Mutating a nanobody against a DUF721 domain-containing protein

The target is a DUF721 domain-containing protein from Bacteroidales.

Target sequence: MKEGKTKQIDELVDQVLRNMGLEQKFKEHEVCMIWPEVVGQMIASRTKSVRVMDGKLFVSFTSAVVRNEIMMVKEGLIRALNEKVGKEVVKEMIIN

Starting nanobody, numbered sequentially along the chain: QVQLVESGGGLVQAGGSLRLSCAASRRISSSYAVAWFRQAPGKEREFVAKISMSDGSTTYGDSVKGRFTISRDNAEYLVYLQMDSLKPEDTAVYYCAAANSVFSGNMERLADYWGQGTQVTVSS

A model of the two together, with the target as the first chain:
């Protein structure tokens, strides 16, 4: 067996995995940037914070009415966000 | 920002027809839904009809089903409400509203944009 080919394959695998990780973090940032476009200005102005980490979207609101309405549409909103960024970035939404 | 302007309201006799238009200041995103609501004096605002801008699917309130038809133009700047077989009970101010389709189940509270309204009066 040639050790050189095995090491070259390992290096390519590592590079692909690192690039996938960078793409994921870039897409997570993109979700936060497009939040106002997806939810609209009224909801965006009532959003206290938006953060995505490890496939989880953490969001909080300054309005209990908005928070409750968003809770009722979580799955549809996750789908809309992922569709907009072109990848299944968000797997779960955590609403404070 | 998108501005919505309603037009086409007026006075019409019972049994008659009117067509309302909702004009958007910019092309309405395909991810949005557009809806018509109405409010008669002293009453709560009532859902009338909505249309998805992505696939054109429509939903109607029970009181108007079969008589009203919501549609859109190909350029996605206009949404129409064709109102046939009008009754005095249809008298109201009619508003158009727009929101991302994910919120189409509660556009009354979650709509991003609202028009100023147009008066429809149906006389006996």

Every structure and outcome here is a computer prediction, with nothing measured in a lab.

Q: The starting design is the first template. Its Tyr32, in CDR1, grazes target Glu37 and Gly40, and its Asn100, in CDR3, hydrogen-bonds to the backbone of target Val38. Is mutating tyrosine 32 to leucine and asparagine 100 to histidine expected to enhance or reduce affinity?

A: Neither is expected, so the template stays. Leu32 makes no lasting contact, while His100 rests against Val38 without the hydrogen bond. Packing may compensate, or both original contacts may be minor.

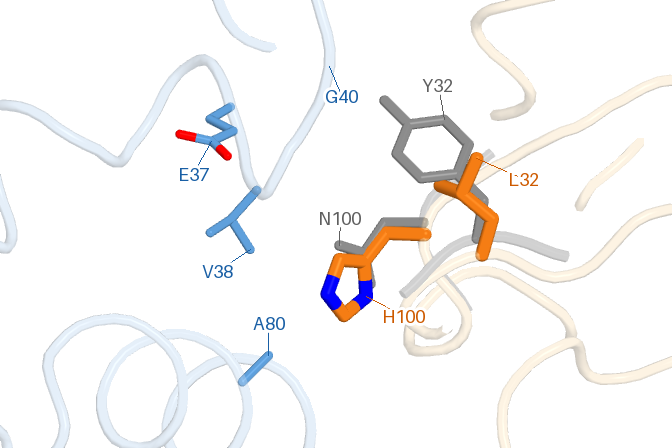
Tyrosine 32 to leucine and asparagine 100 to histidine near target Glu37, Val38 and Gly40, with old side chains gray, new ones orange and target residues blue. Here and below, any dashes link polar atoms that lie close in one sampled model; the discussion ignores those that don't recur across predictions.

Q: In CDR3, binder Leu110 lies against target Ile43 and Glu69. Binder Asp112 touches target Gly40 and Gln41 and hydrogen-bonds to the backbone of Gln41 and Met42. With leucine 110 to phenylalanine and aspartate 112 to arginine, does the variant hold on as well as before?

A: No, it is predicted to hold less well and is dropped. It has no reliable placement on the target. Added bulk or the reversed charge could be responsible.

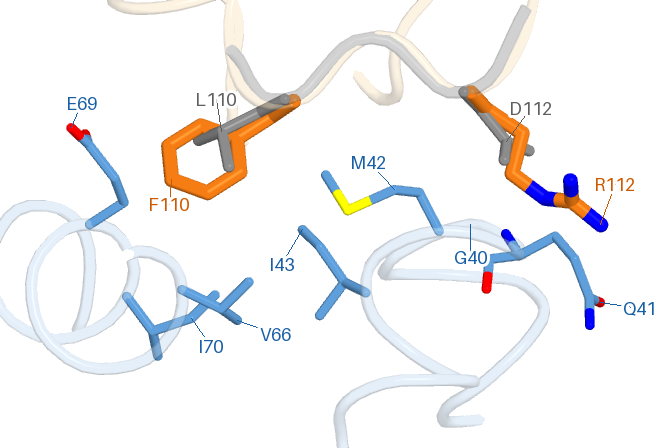
Leucine 110 to phenylalanine and aspartate 112 to arginine, overlaid on the template's pose near target Gly40 to Ile43 and Glu69.

Q: Binder Asn106 hydrogen-bonds to target Glu69, and binder Arg109, also in CDR3, forms a salt bridge with it. How would you rate asparagine 106 to tyrosine with arginine 109 to histidine?

A: Highly beneficial, by prediction, and this variant becomes the template. Tyr106 lies across target Glu69, Met72 and Val73. His109 touches target Val65 and Glu69 and hydrogen-bonds to the latter, while binder Leu110 now also reaches target Val66. Covering more of this largely nonpolar helix plausibly outweighs the lost salt bridge, though neither mutation can be credited alone.

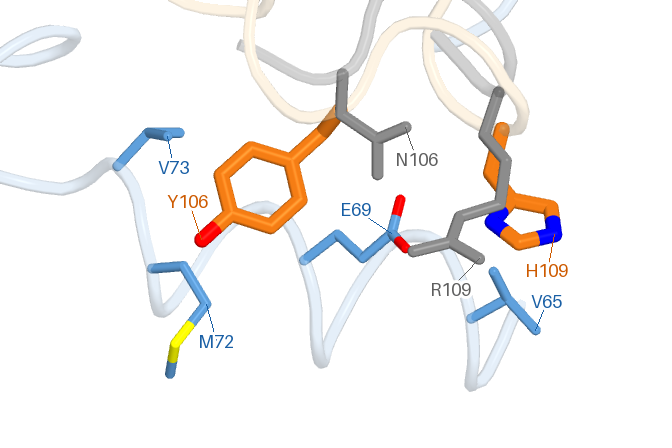
Asparagine 106 to tyrosine and arginine 109 to histidine beside target Val65, Glu69, Met72 and Val73.

Q: Binder Asp112 still touches target Gly40 and hydrogen-bonds to the backbone of Gln41 and Met42. How does aspartate 112 to isoleucine alter recognition of the target?

A: Predicted recognition worsens sharply, with no trustworthy binding position, so aspartate stays. Backbone NH groups at the start of a helix often welcome a carboxylate, and isoleucine's side chain cannot accept their hydrogen bonds.

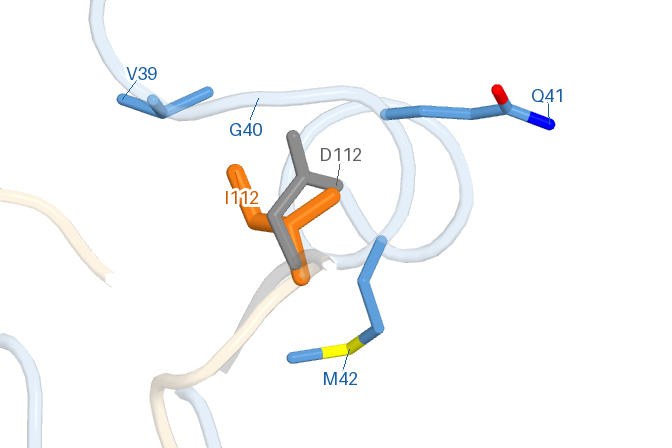
Aspartate 112 to isoleucine, overlaid on the template's pose near target Val39 to Met42.

Q: Binder Tyr106 covers target Glu69, Met72 and Val73. After tyrosine 106 to leucine, does the binder attach better?

A: No, it is predicted to attach far less well, and its placement becomes uncertain. Tyrosine stays. Being hydrophobic is apparently not enough here, and a broad, flat ring may span the helix surface better.

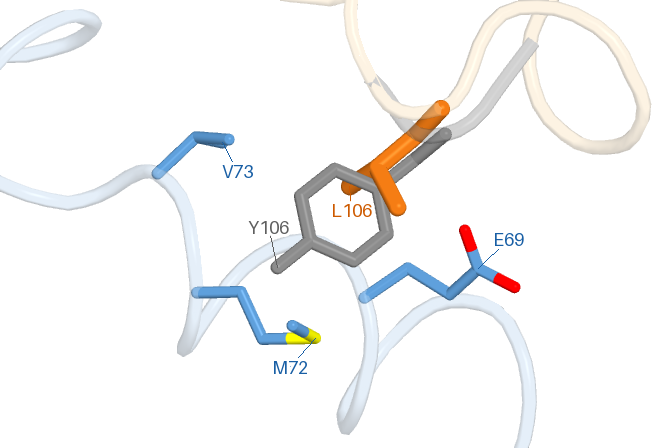
Tyrosine 106 to leucine beside target Glu69, Met72 and Val73.

Q: Binder Val102, in CDR3, nestles against target Val73, Gly76 and Leu77. What is the likely effect of valine 102 to leucine?

A: A large predicted loss in binding, with no dependable pose, so valine stays. Glycine leaves a shallow hollow in a helix surface, which may fit valine but not the longer leucine.

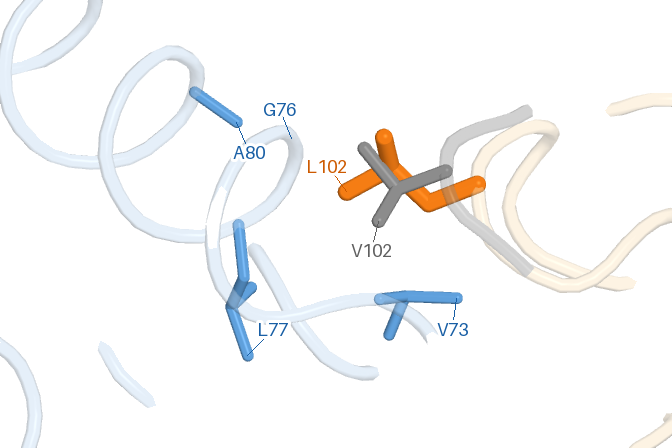
Valine 102 to leucine near target Val73, Gly76, Leu77 and Ala80.

Q: Binder Tyr32 brushes target Gly40, while Phe103, in CDR3, sits among target Val39, Ile43, Ile70, Val73 and Leu77. Should tyrosine 32 to asparagine with phenylalanine 103 to leucine enhance or reduce affinity?

A: It is expected to reduce it greatly and is discarded. The complex is left poorly defined. Leucine probably underfills the hydrophobic pocket between the target's helices, although Asn32 may also contribute.

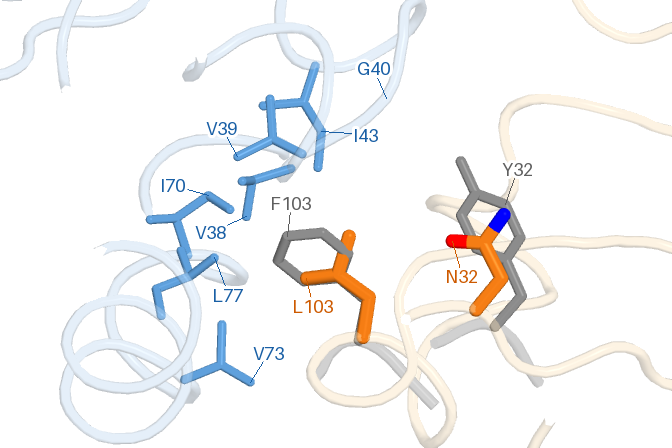
Tyrosine 32 to asparagine and phenylalanine 103 to leucine near target Val39, Gly40, Ile43, Ile70, Val73 and Leu77.

Q: Binder Leu110 fits against target Ile43, Val66 and Glu69. With leucine 110 to tyrosine, does the variant hold on as well?

A: No, its predicted hold is much weaker, and no convincing pose emerges. Leucine stays. A rigid ring tipped with a hydroxyl may be too large for this mostly greasy nook.

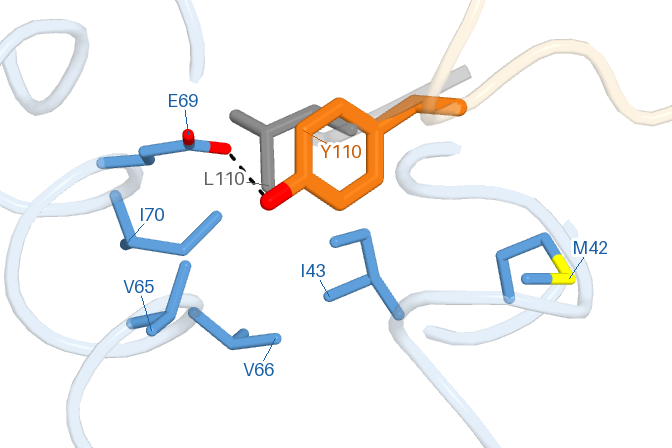
Leucine 110 to tyrosine near target Ile43, Val66 and Glu69.

Q: Binder Asp112 meets target Gly40 and the backbone of Gln41 and Met42. How would you rate aspartate 112 to alanine?

A: Very harmful, most likely, and it is rejected. The prediction cannot place this variant with confidence. Since small alanine fares like bulky isoleucine, the missing carboxylate explains the losses better than crowding does.

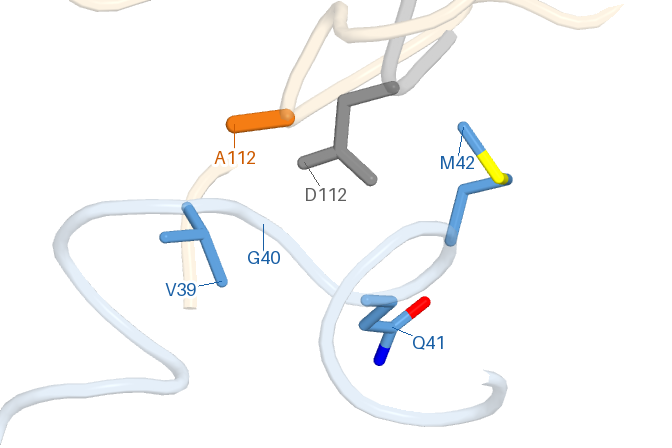
Aspartate 112 to alanine near target Val39 to Met42.

Q: Binder Val102 contacts target Val73, Gly76 and Leu77. How does valine 102 to proline alter recognition?

A: Recognition is predicted to worsen greatly, leaving the pose in doubt, and valine is kept. Proline is similar in size but constrains the backbone and removes its NH. Together with the leucine variant, this suggests that the site needs valine's particular shape.

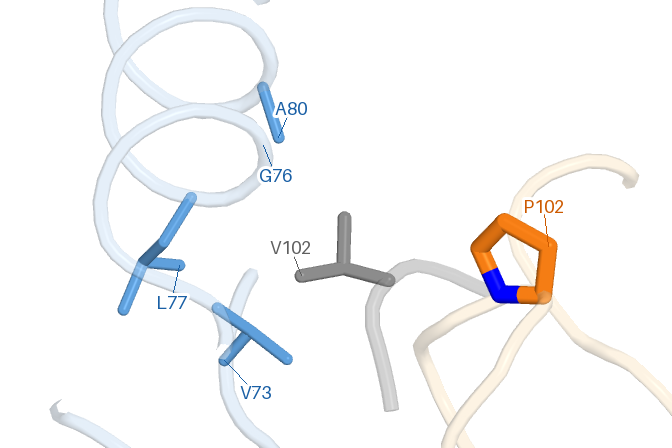
Valine 102 to proline, overlaid on the template's pose near target Val73, Gly76 and Leu77.

Q: Binder Ala111, in CDR3, only skims target Met42. After alanine 111 to valine, does the binder attach better?

A: No, predicted attachment is far poorer, with no settled position, so alanine stays. So light a contact does not explain this. Perhaps the branched side chain disturbs the loop carrying binder Leu110 and Asp112.

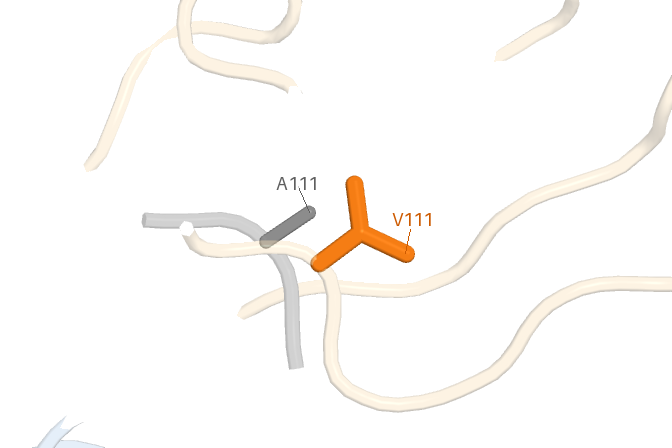
Alanine 111 to valine, with no target residue near enough to be drawn.

Q: Binder Asn100 hydrogen-bonds to the backbone of target Val38, and binder Leu110 contacts target Ile43, Val66 and Glu69. What is the likely effect of asparagine 100 to aspartate with leucine 110 to phenylalanine?

A: A large predicted loss, and the template stands. No reliable interface appears. Aspartate cannot donate a hydrogen bond to a backbone carbonyl, and phenylalanine may crowd its site as tyrosine seems to. Either could be the cause.

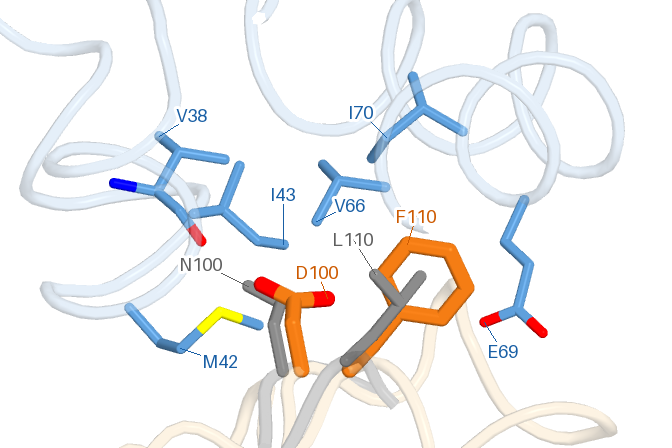
Asparagine 100 to aspartate and leucine 110 to phenylalanine, overlaid on the template's pose near target Val38, Ile43, Val66 and Glu69.

Q: Binder His109 touches target Val65 and hydrogen-bonds to Glu69, while binder Leu110 meets target Ile43, Val66 and Glu69. Is histidine 109 to asparagine with leucine 110 to valine expected to enhance or reduce affinity?

A: It is expected to reduce it steeply, so the pair is set aside. The binder's position becomes unclear. Valine may be too short to fill leucine's place, but this variant cannot separate the two mutations.

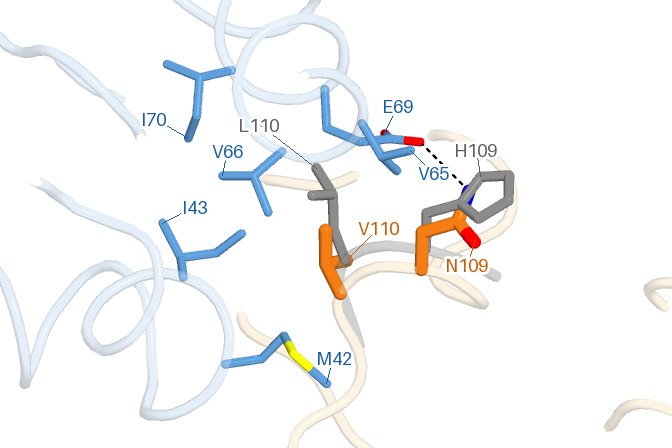
Histidine 109 to asparagine and leucine 110 to valine near target Ile43, Val65, Val66 and Glu69.

Q: Binder Tyr106 spans target Glu69, Met72 and Val73, and binder His109 contacts target Val65 and Glu69. With tyrosine 106 to leucine and histidine 109 to arginine, does the variant hold on as well?

A: No, it is predicted to hold far less well and is dropped, again lacking a credible pose. Leu106 alone causes a large loss, and restoring arginine, a possible salt-bridge partner for Glu69, does not rescue it.

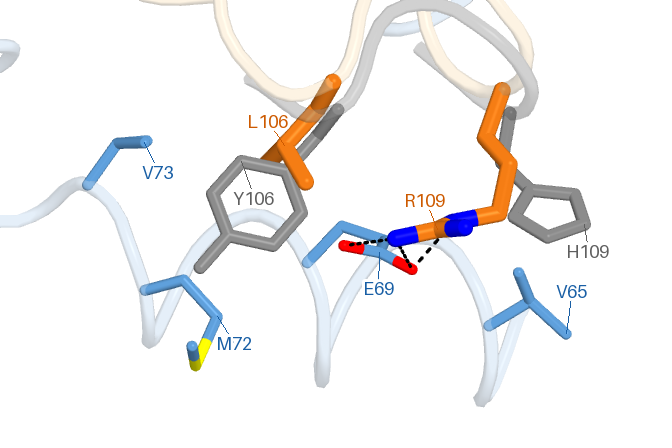
Tyrosine 106 to leucine and histidine 109 to arginine beside target Val65, Glu69, Met72 and Val73.

Q: Binder Leu110 sits against target Ile43, Val66 and Glu69, and binder Ala111 grazes target Met42. How would you rate leucine 110 to asparagine with alanine 111 to glutamine?

A: Very harmful, by prediction, and the template is unchanged. The modelled complex is unreliable. A polar amide may suit leucine's hydrophobic neighbours poorly, and glutamine, like valine, may be too big at 111.

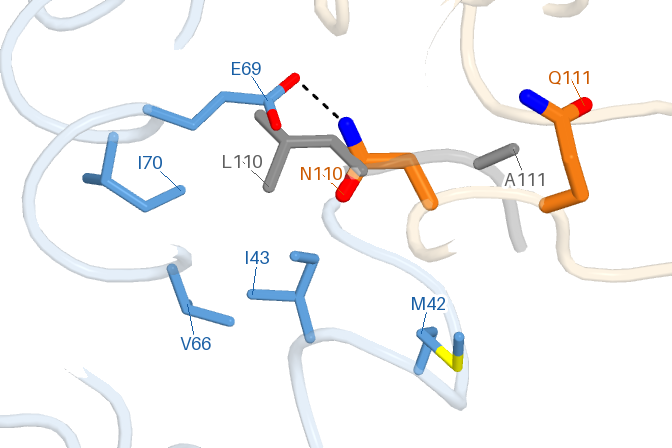
Leucine 110 to asparagine and alanine 111 to glutamine near target Met42, Ile43, Val66 and Glu69.

Q: Binder His109 rests on target Val65 and Glu69 and hydrogen-bonds to the glutamate. How does histidine 109 to asparagine alone alter recognition?

A: Predicted recognition improves, and this variant becomes the template. Asn109 keeps the same contacts, so they do not explain the gain, though its smaller amide may fit more comfortably. The earlier loss with Asn109 and Val110 now points to the valine.

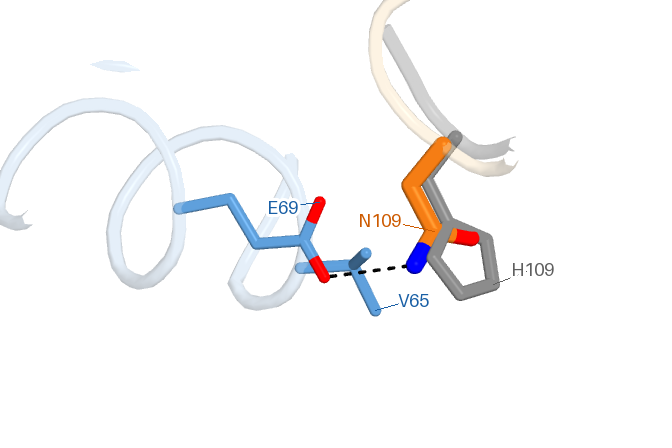
Histidine 109 to asparagine beside target Val65 and Glu69.

This last template is the best design, carrying asparagine 106 to tyrosine and arginine 109 to asparagine. It is predicted to bind far better than the start, with moderate confidence in its interface.

Final sequence: QVQLVESGGGLVQAGGSLRLSCAASRRISSSYAVAWFRQAPGKEREFVAKISMSDGSTTYGDSVKGRFTISRDNAEYLVYLQMDSLKPEDTAVYYCAAANSVFSGYMENLADYWGQGTQVTVSS

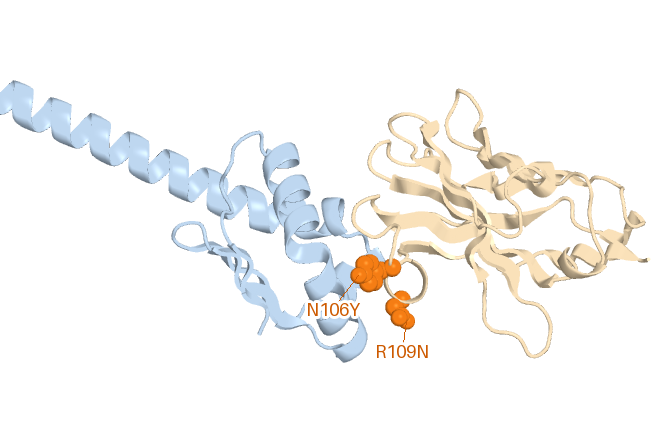
The final complex, with the target pale blue, the binder pale orange and side chains that differ from the start as orange spheres.

The predictions favor a CDR3 that fits the target's hydrophobic helices closely. That means compact Val102 beside target Gly76, Phe103 in the pocket around target Ile43 and Ile70, an aromatic Tyr106 over target Met72 and Val73, and Leu110 against target Ile43 and Val66. At the edges, they favor a small, neutral hydrogen-bonding residue at binder 109 for target Glu69, and the carboxylate of binder Asp112 for the backbone of target Gln41 and Met42. Binder Asn100 bonds to target Val38 but appears less essential.

They argue against removing the carboxylate at 112, replacing the ring at 106 with leucine, putting leucine or proline at 102, and enlarging 110 or 111. Shrinking 103 or 110 also looks risky, although that evidence comes from paired mutations.